# A minibinder against a Curtobacterium DUF1877 protein

The target was a DUF1877 family protein from Curtobacterium. Its binding site brought together strand residues, one face of a helix and the neighboring loops.

Target sequence: MFINTTNSEREAQLTADFRPIKDQIRRMLGLLDGQSDGRFAYAIWWLPDDAGWPDAPDYEAGEYDLNYLQAGGTAERMGVDLQIADGRQMRHFIVGRDHDIDELLTDSVTVAGTEHARHPAEVFDADEATELFFHYYEHRGTVPDGYVLRPLDLS

Starting binder, 89 residues: SPKAKRILVGFLEQFLLEYDLPSTKAFKALKKEAGDKVDAADVGELDAIRDDFIEQFLAIYADDLSDEAAEEAQEEIEEFFEELKIMLQ

The two are predicted to dock like this:
Amino acid sequence: MFINTTNSEREAQLTADFRPIKDQIRRMLGLLDGQSDGRFAYAIWWLPDDAGWPDAPDYEAGEYDLNYLQAGGTAERMGVDLQIADGRQMRHFIVGRDHDIDELLTDSVTVAGTEHARHPAEVFDADEATELFFHYYEHRGTVPDGYVLRPLDLS
Amino acid sequence: SPKAKRILVGFLEQFLLEYDLPSTKAFKALKKEAGDKVDAADVGELDAIRDDFIEQFLAIYADDLSDEAAEEAQEEIEEFFEELKIMLQ
């Protein structure tokens, strides 16, 4: 199952019972306004159905919310981050269209009132970001072929 | 029906996320009560359940919603219950 969150705070199970998953994702990304007192981030993360969320005190070793796809910014201009954790190793990536990840960062997105440098290929609107999130949902924690991952050191 | 209860609970949890509202003890109690009523209800009972739910929901979140957001929230809840009636027919 998938959990979706806003601002790394509120969370709910993402279910297809009432609305299509893709439409729910698009709606949530469309609400982003980049403001520290508004909506600046949206994320999804997967866990096994037997993990016992939210009531189980024990998410077995994995801390499942360390593996996620996250958007930060506004509905018109957002960045998308992929985090992968396997035990004690975490790797964090900025998702972009095909580009040279070693070029100068000449663009930005606003997350929680703060500007974050990005390549132009790393800036998405809600429509394209929805395709990334829906792929992540359908293919269990992956991004589509043709996108490049720029490593980010969070240490 | 158990299906109608599950759909209502999922809707309400995502709804709080959309409106940036905290899941309070009062809301959790309201969600359980409304879920149990919808589980036991015939389609003809849904209007009364909806009206009572909206009244309590708006009372819980009176300080969290602007007048405009509260009106939008009420309209969305009303639309949900109309769709729920269709699913139960």
């Amino acid at each position: 199952m998938f959990i979706n969150t806003t601002n790394s705070e509120r969370e709910a199970q993402l279910t297809a019972d009432f609305r299509p998953i893709k439409d729910q994702i698009r709606r949530m990304l469309g609400l982003l306004d980049g403001q520290s007192d508004g909506r600046f981030a949206y994320a999804i993360w997967w866990l096994p159905d037997d993990a016992g969320w939210p009531d189980a005190p024990d998410y077995e070793a994995g801390e499942y919310d360390l593996n996620y796809l996250q958007a930060g910014g506004t509905a018109e201009r957002m960045g998308v981050d992929l985090q992968i954790a396997d035990g004690r190793q975490m790797r964090h990536f900025i998702v972009g269209r095909d580009h040279d990840i070693d070029e100068l960062l000449t663009d930005s997105v606003t997350v929680a009132g703060t500007e974050h440098a990005r390549h132009p290929a790393e800036v998405f609107d809600a429509d394209e970001a929805t395709e990334l999130f829906f792929h992540y949902y359908e293919h269990r924690g992956t991004v589509p072929d043709g996108y490049v991952l720029r490593p980010l050191d969070l240490s | 029906s158990p299906k109608a209860k599950r759909i209502l609970v999922g809707f309400l949890e995502q709804f709080l996320l959309e409106y940036d509202l905290p899941s309070t003890k009062a809301f959790k109690a309201l969600k359980k009560e409304a879920g149990d009523k919808v589980d036991a209800a015939d389609v003809g009972e849904l209007d009364a359940i909806r009206d009572d739910f909206i009244e309590q929901f708006l009372a819980i979140y009176a300080d969290d919603l602007s007048d405009e957001a509260a009106e939008e929230a009420q309209e969305e809840i009303e639309e949900f219950f109309e769709e729920l009636k269709i699913m139960l027919q």

On the target, the strands supplied N4, T5, T6, R10, E11, A12 and Q13, the helix supplied Q24, R27, M28 and L31, and the loops supplied D17, F18, R19 and R39. The binder met this surface with helix 1, the loop after it and helix 4.

All structures and binding outcomes described here were predictions, with no measured affinities behind them. Each candidate carried one mutation and was compared with the working design, meaning the best binder up to that point.

## Helix 1 and the surrounding contacts

R6K yielded a binder predicted to grip the target about as firmly as the starting design did. R6, in binder helix 1, formed a salt bridge with target D17. Lysine kept that bridge and also rested against D17, while binder L17 picked up a contact with target A12. Either positive side chain apparently served to pair with the aspartate. The working design kept R6.

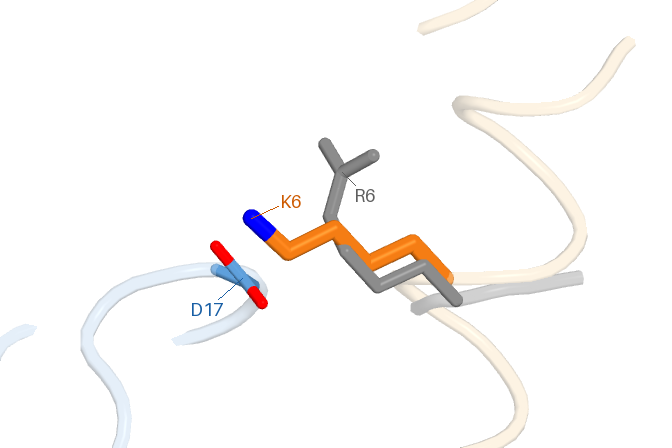
Binder mutation R6K beside target D17, with the old side chain in gray, the new one in orange and the target residue in blue. The close-ups each come from a single predicted structure, whose polar contacts are dashed; the text goes by what most predictions agree on, which may be fewer bonds.

L17Y, placed in the working design, seemed highly unfavorable to predicted binding. This helix 1 leucine nestled among target N4, T6, R10, E11 and M28, and its backbone hydrogen-bonded to target R39. With tyrosine, no reliable bound arrangement emerged. A site enclosed by so many neighbors probably could not accommodate a longer, rigid ring with a polar tip, and L17 stayed.

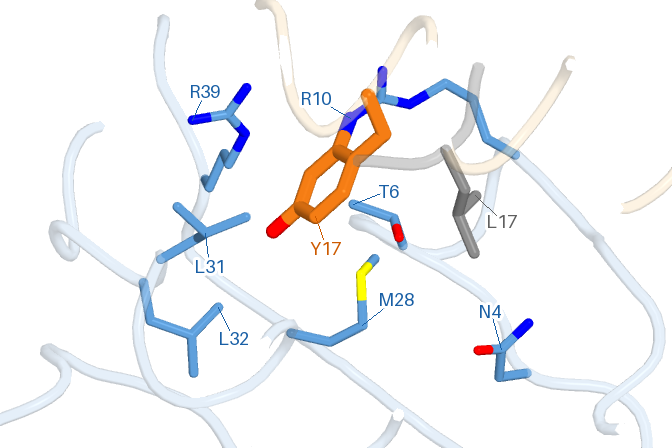
Binder mutation L17Y among target N4, T6, R10, M28, L31, L32 and R39.

The modelled interaction between the target and the E76W variant was essentially unaffected. E76, in binder helix 4, had formed salt bridges with target R19 and R27, and tryptophan lay against both arginines instead. Target R27 also gained a hydrogen bond from binder Y19 and a salt bridge from binder E72, while binder I7 lost contact with target F18. These gains and losses may have balanced out. The mutation was not carried forward.

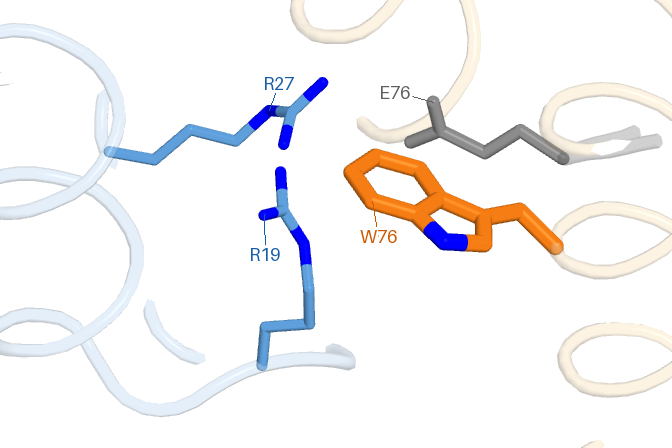
Binder mutation E76W with target R19 and R27.

The predicted consequence of L21Y was preserved binding. L21, in the binder loop, had hydrogen-bonded to target R10 through its backbone, whereas tyrosine only grazed that arginine. Elsewhere, binder E13 gained a hydrogen bond to the backbone of target Q13, and binder L17 reached target A12. Binder Q14 traded its hydrogen bond to target N4 for contact with target Q24, and binder E76 lost its bridge to target R19. The reshuffling brought no net advantage, so L21 remained.

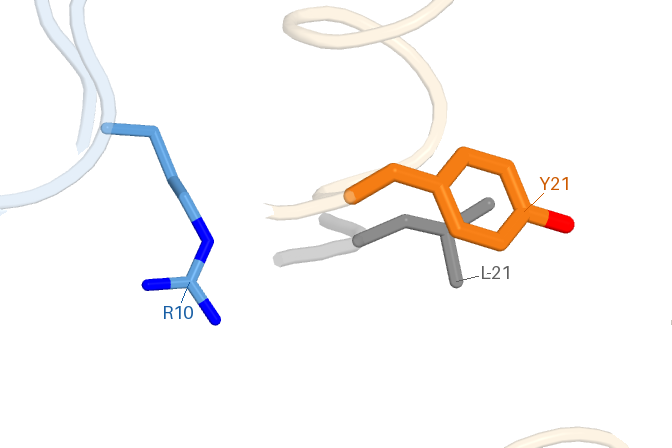
Binder mutation L21Y next to target R10.

F11D gave a binder expected to hold the target less firmly than the working design. F11, in binder helix 1, had leaned on the ring of target F18, and the aspartate variant could not be placed on the target with confidence. The likely cost was replacing a nonpolar contact with a small charged group, which prefers water to an aromatic neighbor. F11 was retained.

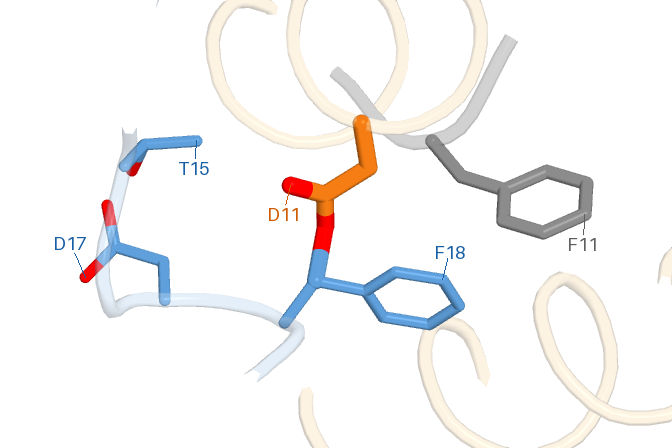
Binder mutation F11D near target T15, D17 and F18.

In the working design, E18D appeared unfavorable to computed binding. From helix 1, binder E18 lay against target R27 and M28, formed a salt bridge with R27 and made a backbone hydrogen bond to target R39. The variant had no dependable model of its complex. Aspartate has the same charge but is one methylene shorter, which suggested that reach mattered here. The glutamate stayed.

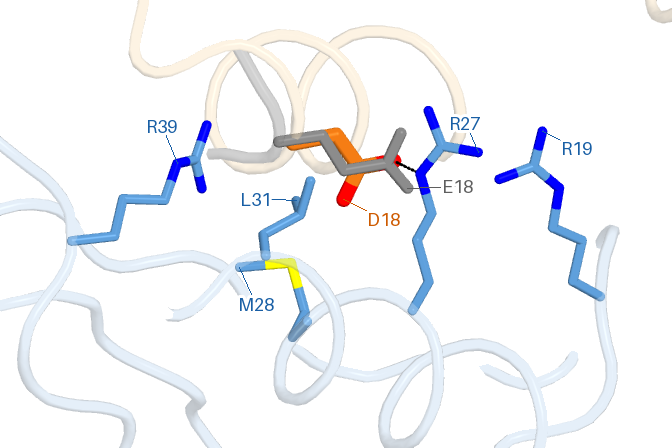
Binder mutation E18D with target R19, R27, M28, L31 and R39.

## Helix 4 and the loop after helix 1

The predicted interaction with the target benefited from F80Q. F80, in binder helix 4, had sat against target F18, which glutamine only brushed. Binder L17 gained contact with target A12, and binder E76 lost its salt bridge to target R19. Removing a bulky ring may have let helix 1 settle better, but the A12 contact had also appeared in neutral candidates and could not explain the gain alone. F80Q entered the working design.

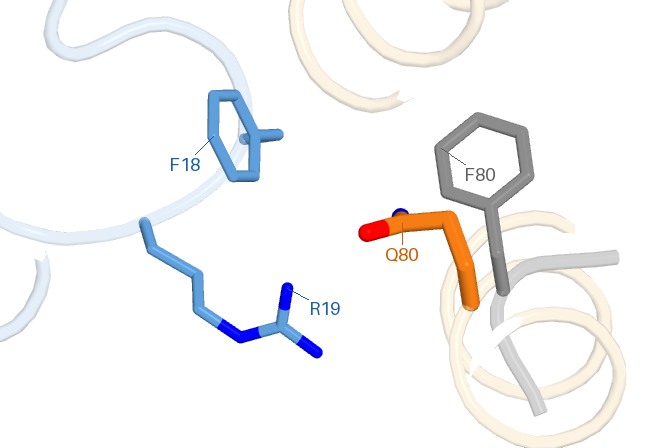
Binder mutation F80Q beside target F18 and R19.

The computed consequence of D20E was weakened binding. D20, in the binder loop, formed a salt bridge with target R10. Glutamate lay against and bridged both target R10 and R39, and added a backbone hydrogen bond to R10. Binder L17 also reached target T5, but binder P22 lost its contact with target R10. The longer side chain may have disturbed the loop's fit, a reminder that extra contacts need not mean a better interface. D20 was kept.

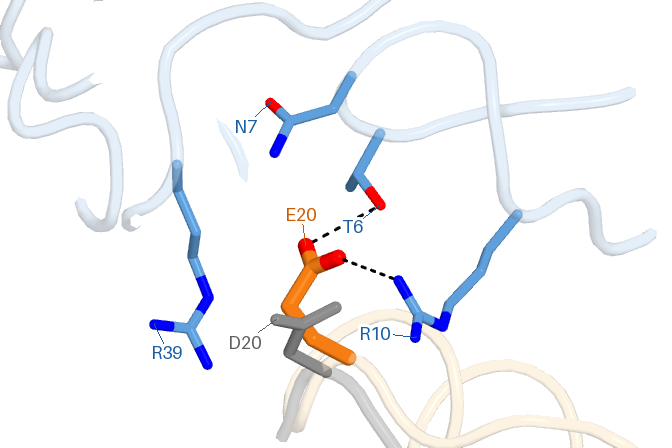
Binder mutation D20E with target T6, N7, R10 and R39.

E79D produced a binder predicted to grip about as firmly as the working design. Neither acid made a lasting contact with the target from this helix 4 position, so the length of the side chain probably mattered little. A salt bridge appeared between binder E18 and target R19 without evident benefit, and E79 remained.

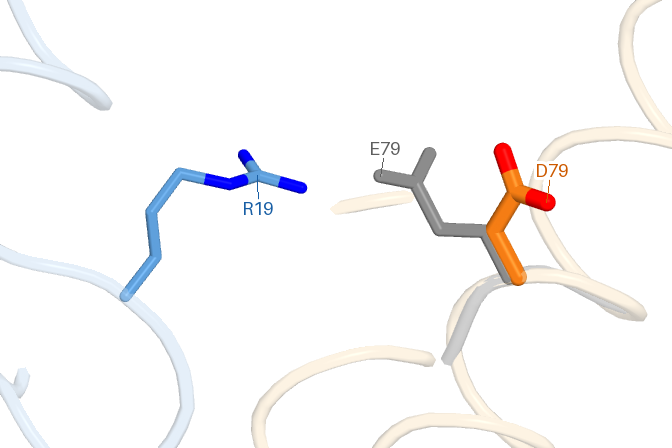
Binder mutation E79D near target R19.

D20N seemed to work against binding in the prediction. Asparagine is close to aspartate in size but neutral, and the loop's salt bridge to target R10 became a hydrogen bond. Binder Y19 and L21 gained backbone hydrogen bonds to target R39 and R10, respectively, while binder P22 again lost its contact with R10. Together with D20E, this suggested that the position needed both a negative charge and a short side chain. The working design kept its aspartate.

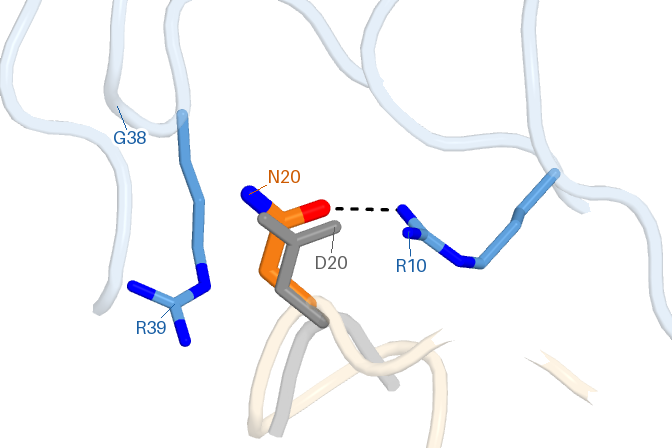
Binder mutation D20N with target R10, G38 and R39.

The modelled interaction between the target and the L21I variant suffered. Both side chains made only glancing contact with target R10, and the one addition was a contact between binder E18 and target L31, so the contacts did not explain the loss. Isoleucine branches closer to the backbone than leucine or the tolerated tyrosine, and might have restricted the loop's shape. L21 stayed.

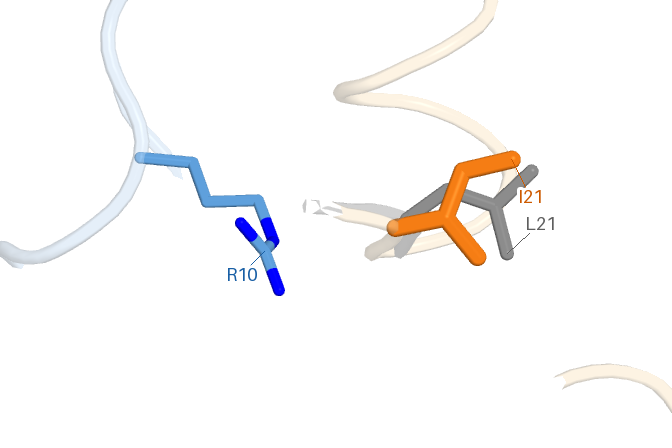
Binder mutation L21I beside target R10.

## Along helix 1

The predicted consequence of Q14L was greatly weakened binding. Binder Q14 hydrogen-bonded to target N4 while resting against target F18, and the leucine variant gave no trustworthy bound structure. Leucine offers nonpolar surface, but its side chain cannot hydrogen-bond. It may therefore have left polar target groups covered and without a partner. Q14 was retained.

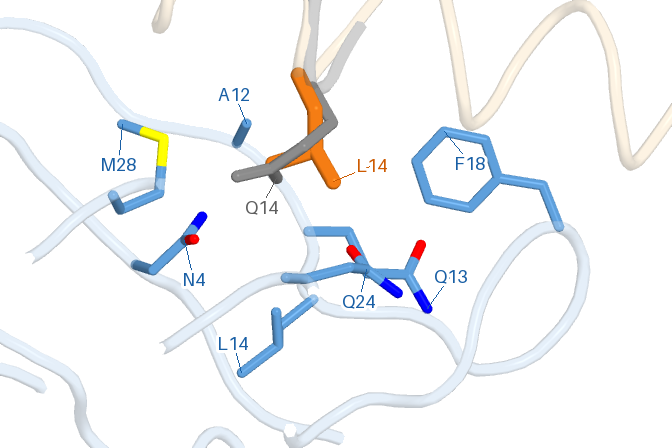
Binder mutation Q14L among target N4, A12, Q13, L14, F18, Q24 and M28.

E13D yielded a binder predicted to grip the target more firmly than the working design. This helix 1 residue only skimmed target A12, both before and after the mutation, and no other contact changed. The shorter acid was favored for a reason the contacts did not reveal. E13D joined F80Q in the working design.

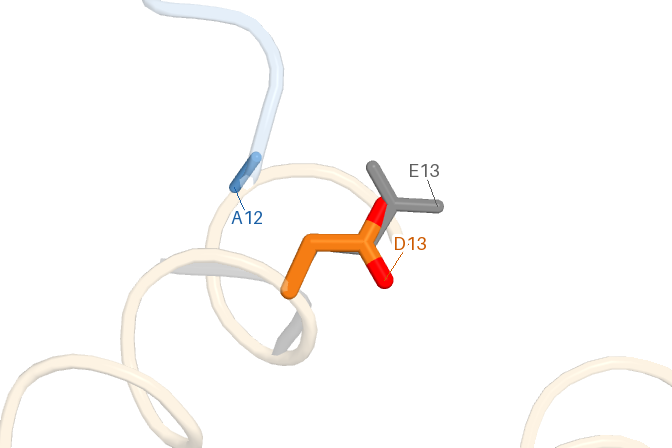
Binder mutation E13D next to target A12.

I7A, placed in that design, appeared highly favorable to computed binding. Isoleucine in binder helix 1 had pressed against target D17 and F18, whereas alanine touched only F18. A plausible reading was that the branched side chain had crowded the target loop or screened its aspartate from water, and that a methyl group sufficed to meet the ring. Alanine also favors helices, which may have helped. I7A was carried forward.

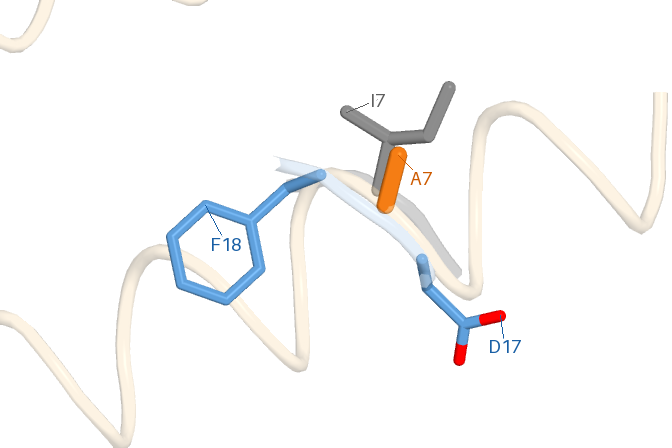
Binder mutation I7A with target D17 and F18.

## Opposite target R10 and F18

The predicted interaction suffered when D20E was tried in this updated working design. Binder D20 held target R10 through a salt bridge and a backbone hydrogen bond. Glutamate kept the hydrogen bond and lay against target R10 and R39, but its salt bridge moved to R39. Binder L21 gained a backbone hydrogen bond to R10, and binder P22 lost its contact there. That loss accompanied every replacement of D20, suggesting that aspartate helped position the loop. D20 stayed.

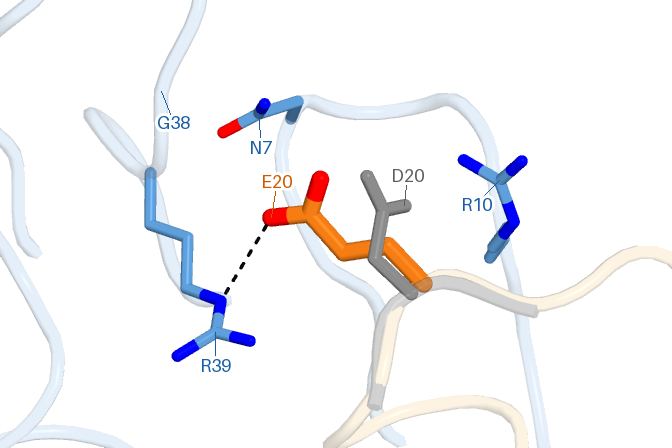
Binder mutation D20E with target N7, R10, G38 and R39.

The expected consequence of A7H was weakened binding. Histidine preserved alanine's contact with target F18 and added a hydrogen bond to the backbone of target D17. Like isoleucine, however, it was much larger than alanine, and the new bond probably did not repay the cost of that bulk beside the target loop. The working design retained A7.

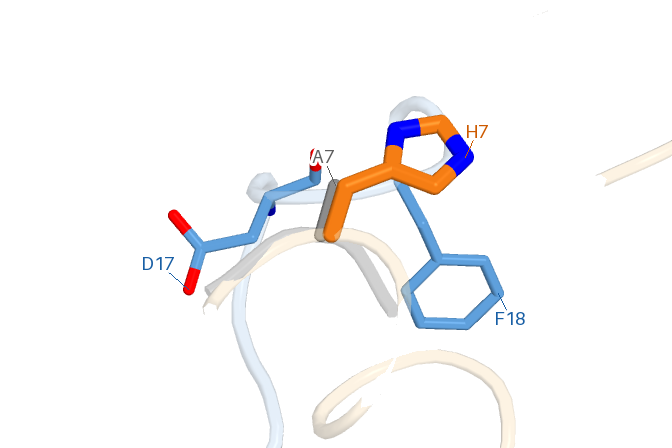
Binder mutation A7H beside target D17 and F18.

## Helices 2 and 4

A26K gave a binder modelled to hold the target about as firmly as the working design. Neither alanine nor lysine made a persistent target contact from this position in helix 2. The added charge presumably lay too far from the interface to matter, and the mutation was not adopted.

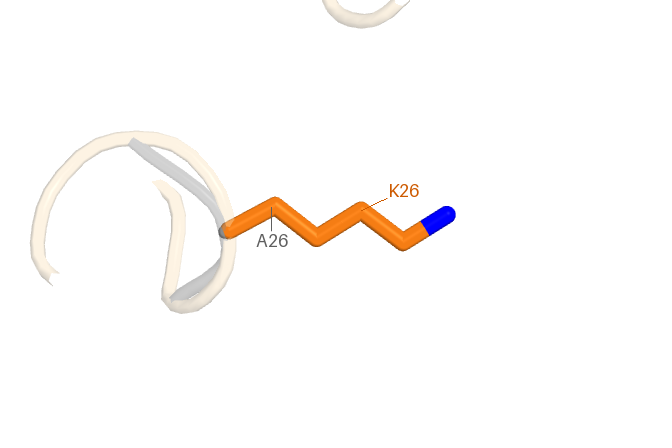
Binder mutation A26K, with no target residue close enough to be drawn.

E76G seemed inconsequential for predicted binding. Glycine removed the salt bridge from binder helix 4 to target R27 and made no steady contact in its place. As with tryptophan earlier, the acid appeared dispensable, perhaps because binder E18 already paired with the same arginine. E76 remained in the working design.

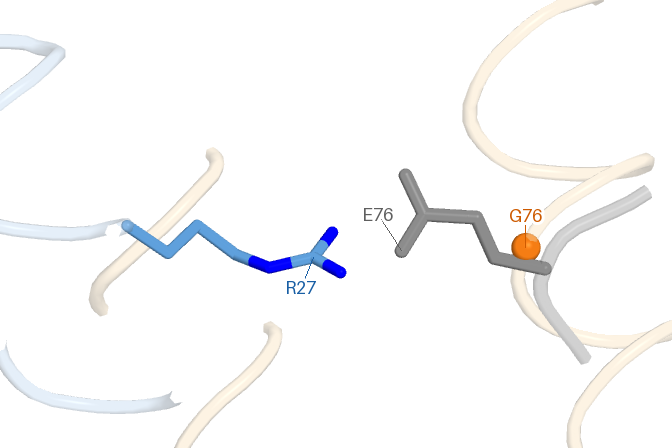
Binder mutation E76G near target R27.

## The whole interface

The best design overall carried I7A, E13D and F80Q. It was predicted to bind far better than the start, and its interface was modelled with confidence.

Final sequence: SPKAKRALVGFLDQFLLEYDLPSTKAFKALKKEAGDKVDAADVGELDAIRDDFIEQFLAIYADDLSDEAAEEAQEEIEEQFEELKIMLQ

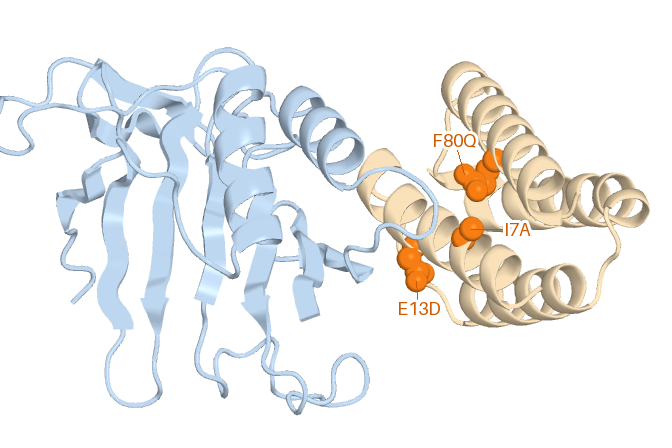
The final complex, with the target in pale blue, the binder in pale orange and the side chains that differ from the start as orange spheres.

The predictions favored an interface carried by binder helix 1 and the following loop. In the helix, they favored aromatic F11 against target F18, the amide of Q14 bonded to target N4, aliphatic L17 against the target strands, and E18 long enough to pair with target R27. In the loop, they favored short, acidic D20 at target R10, with P22 resting on the same arginine. Binder position 6 accepted either arginine or lysine opposite target D17.

Smaller side chains were preferred at several binder positions: alanine at 7 most clearly, along with aspartate at 13 and glutamine at 80. Positions 26, 76 and 79 tolerated the replacements tried. The predictions argued against bulk at binder position 7, an acid at 11, leucine at 14, tyrosine at 17, a shorter acid at 18, a longer or neutral residue at 20, and isoleucine at 21.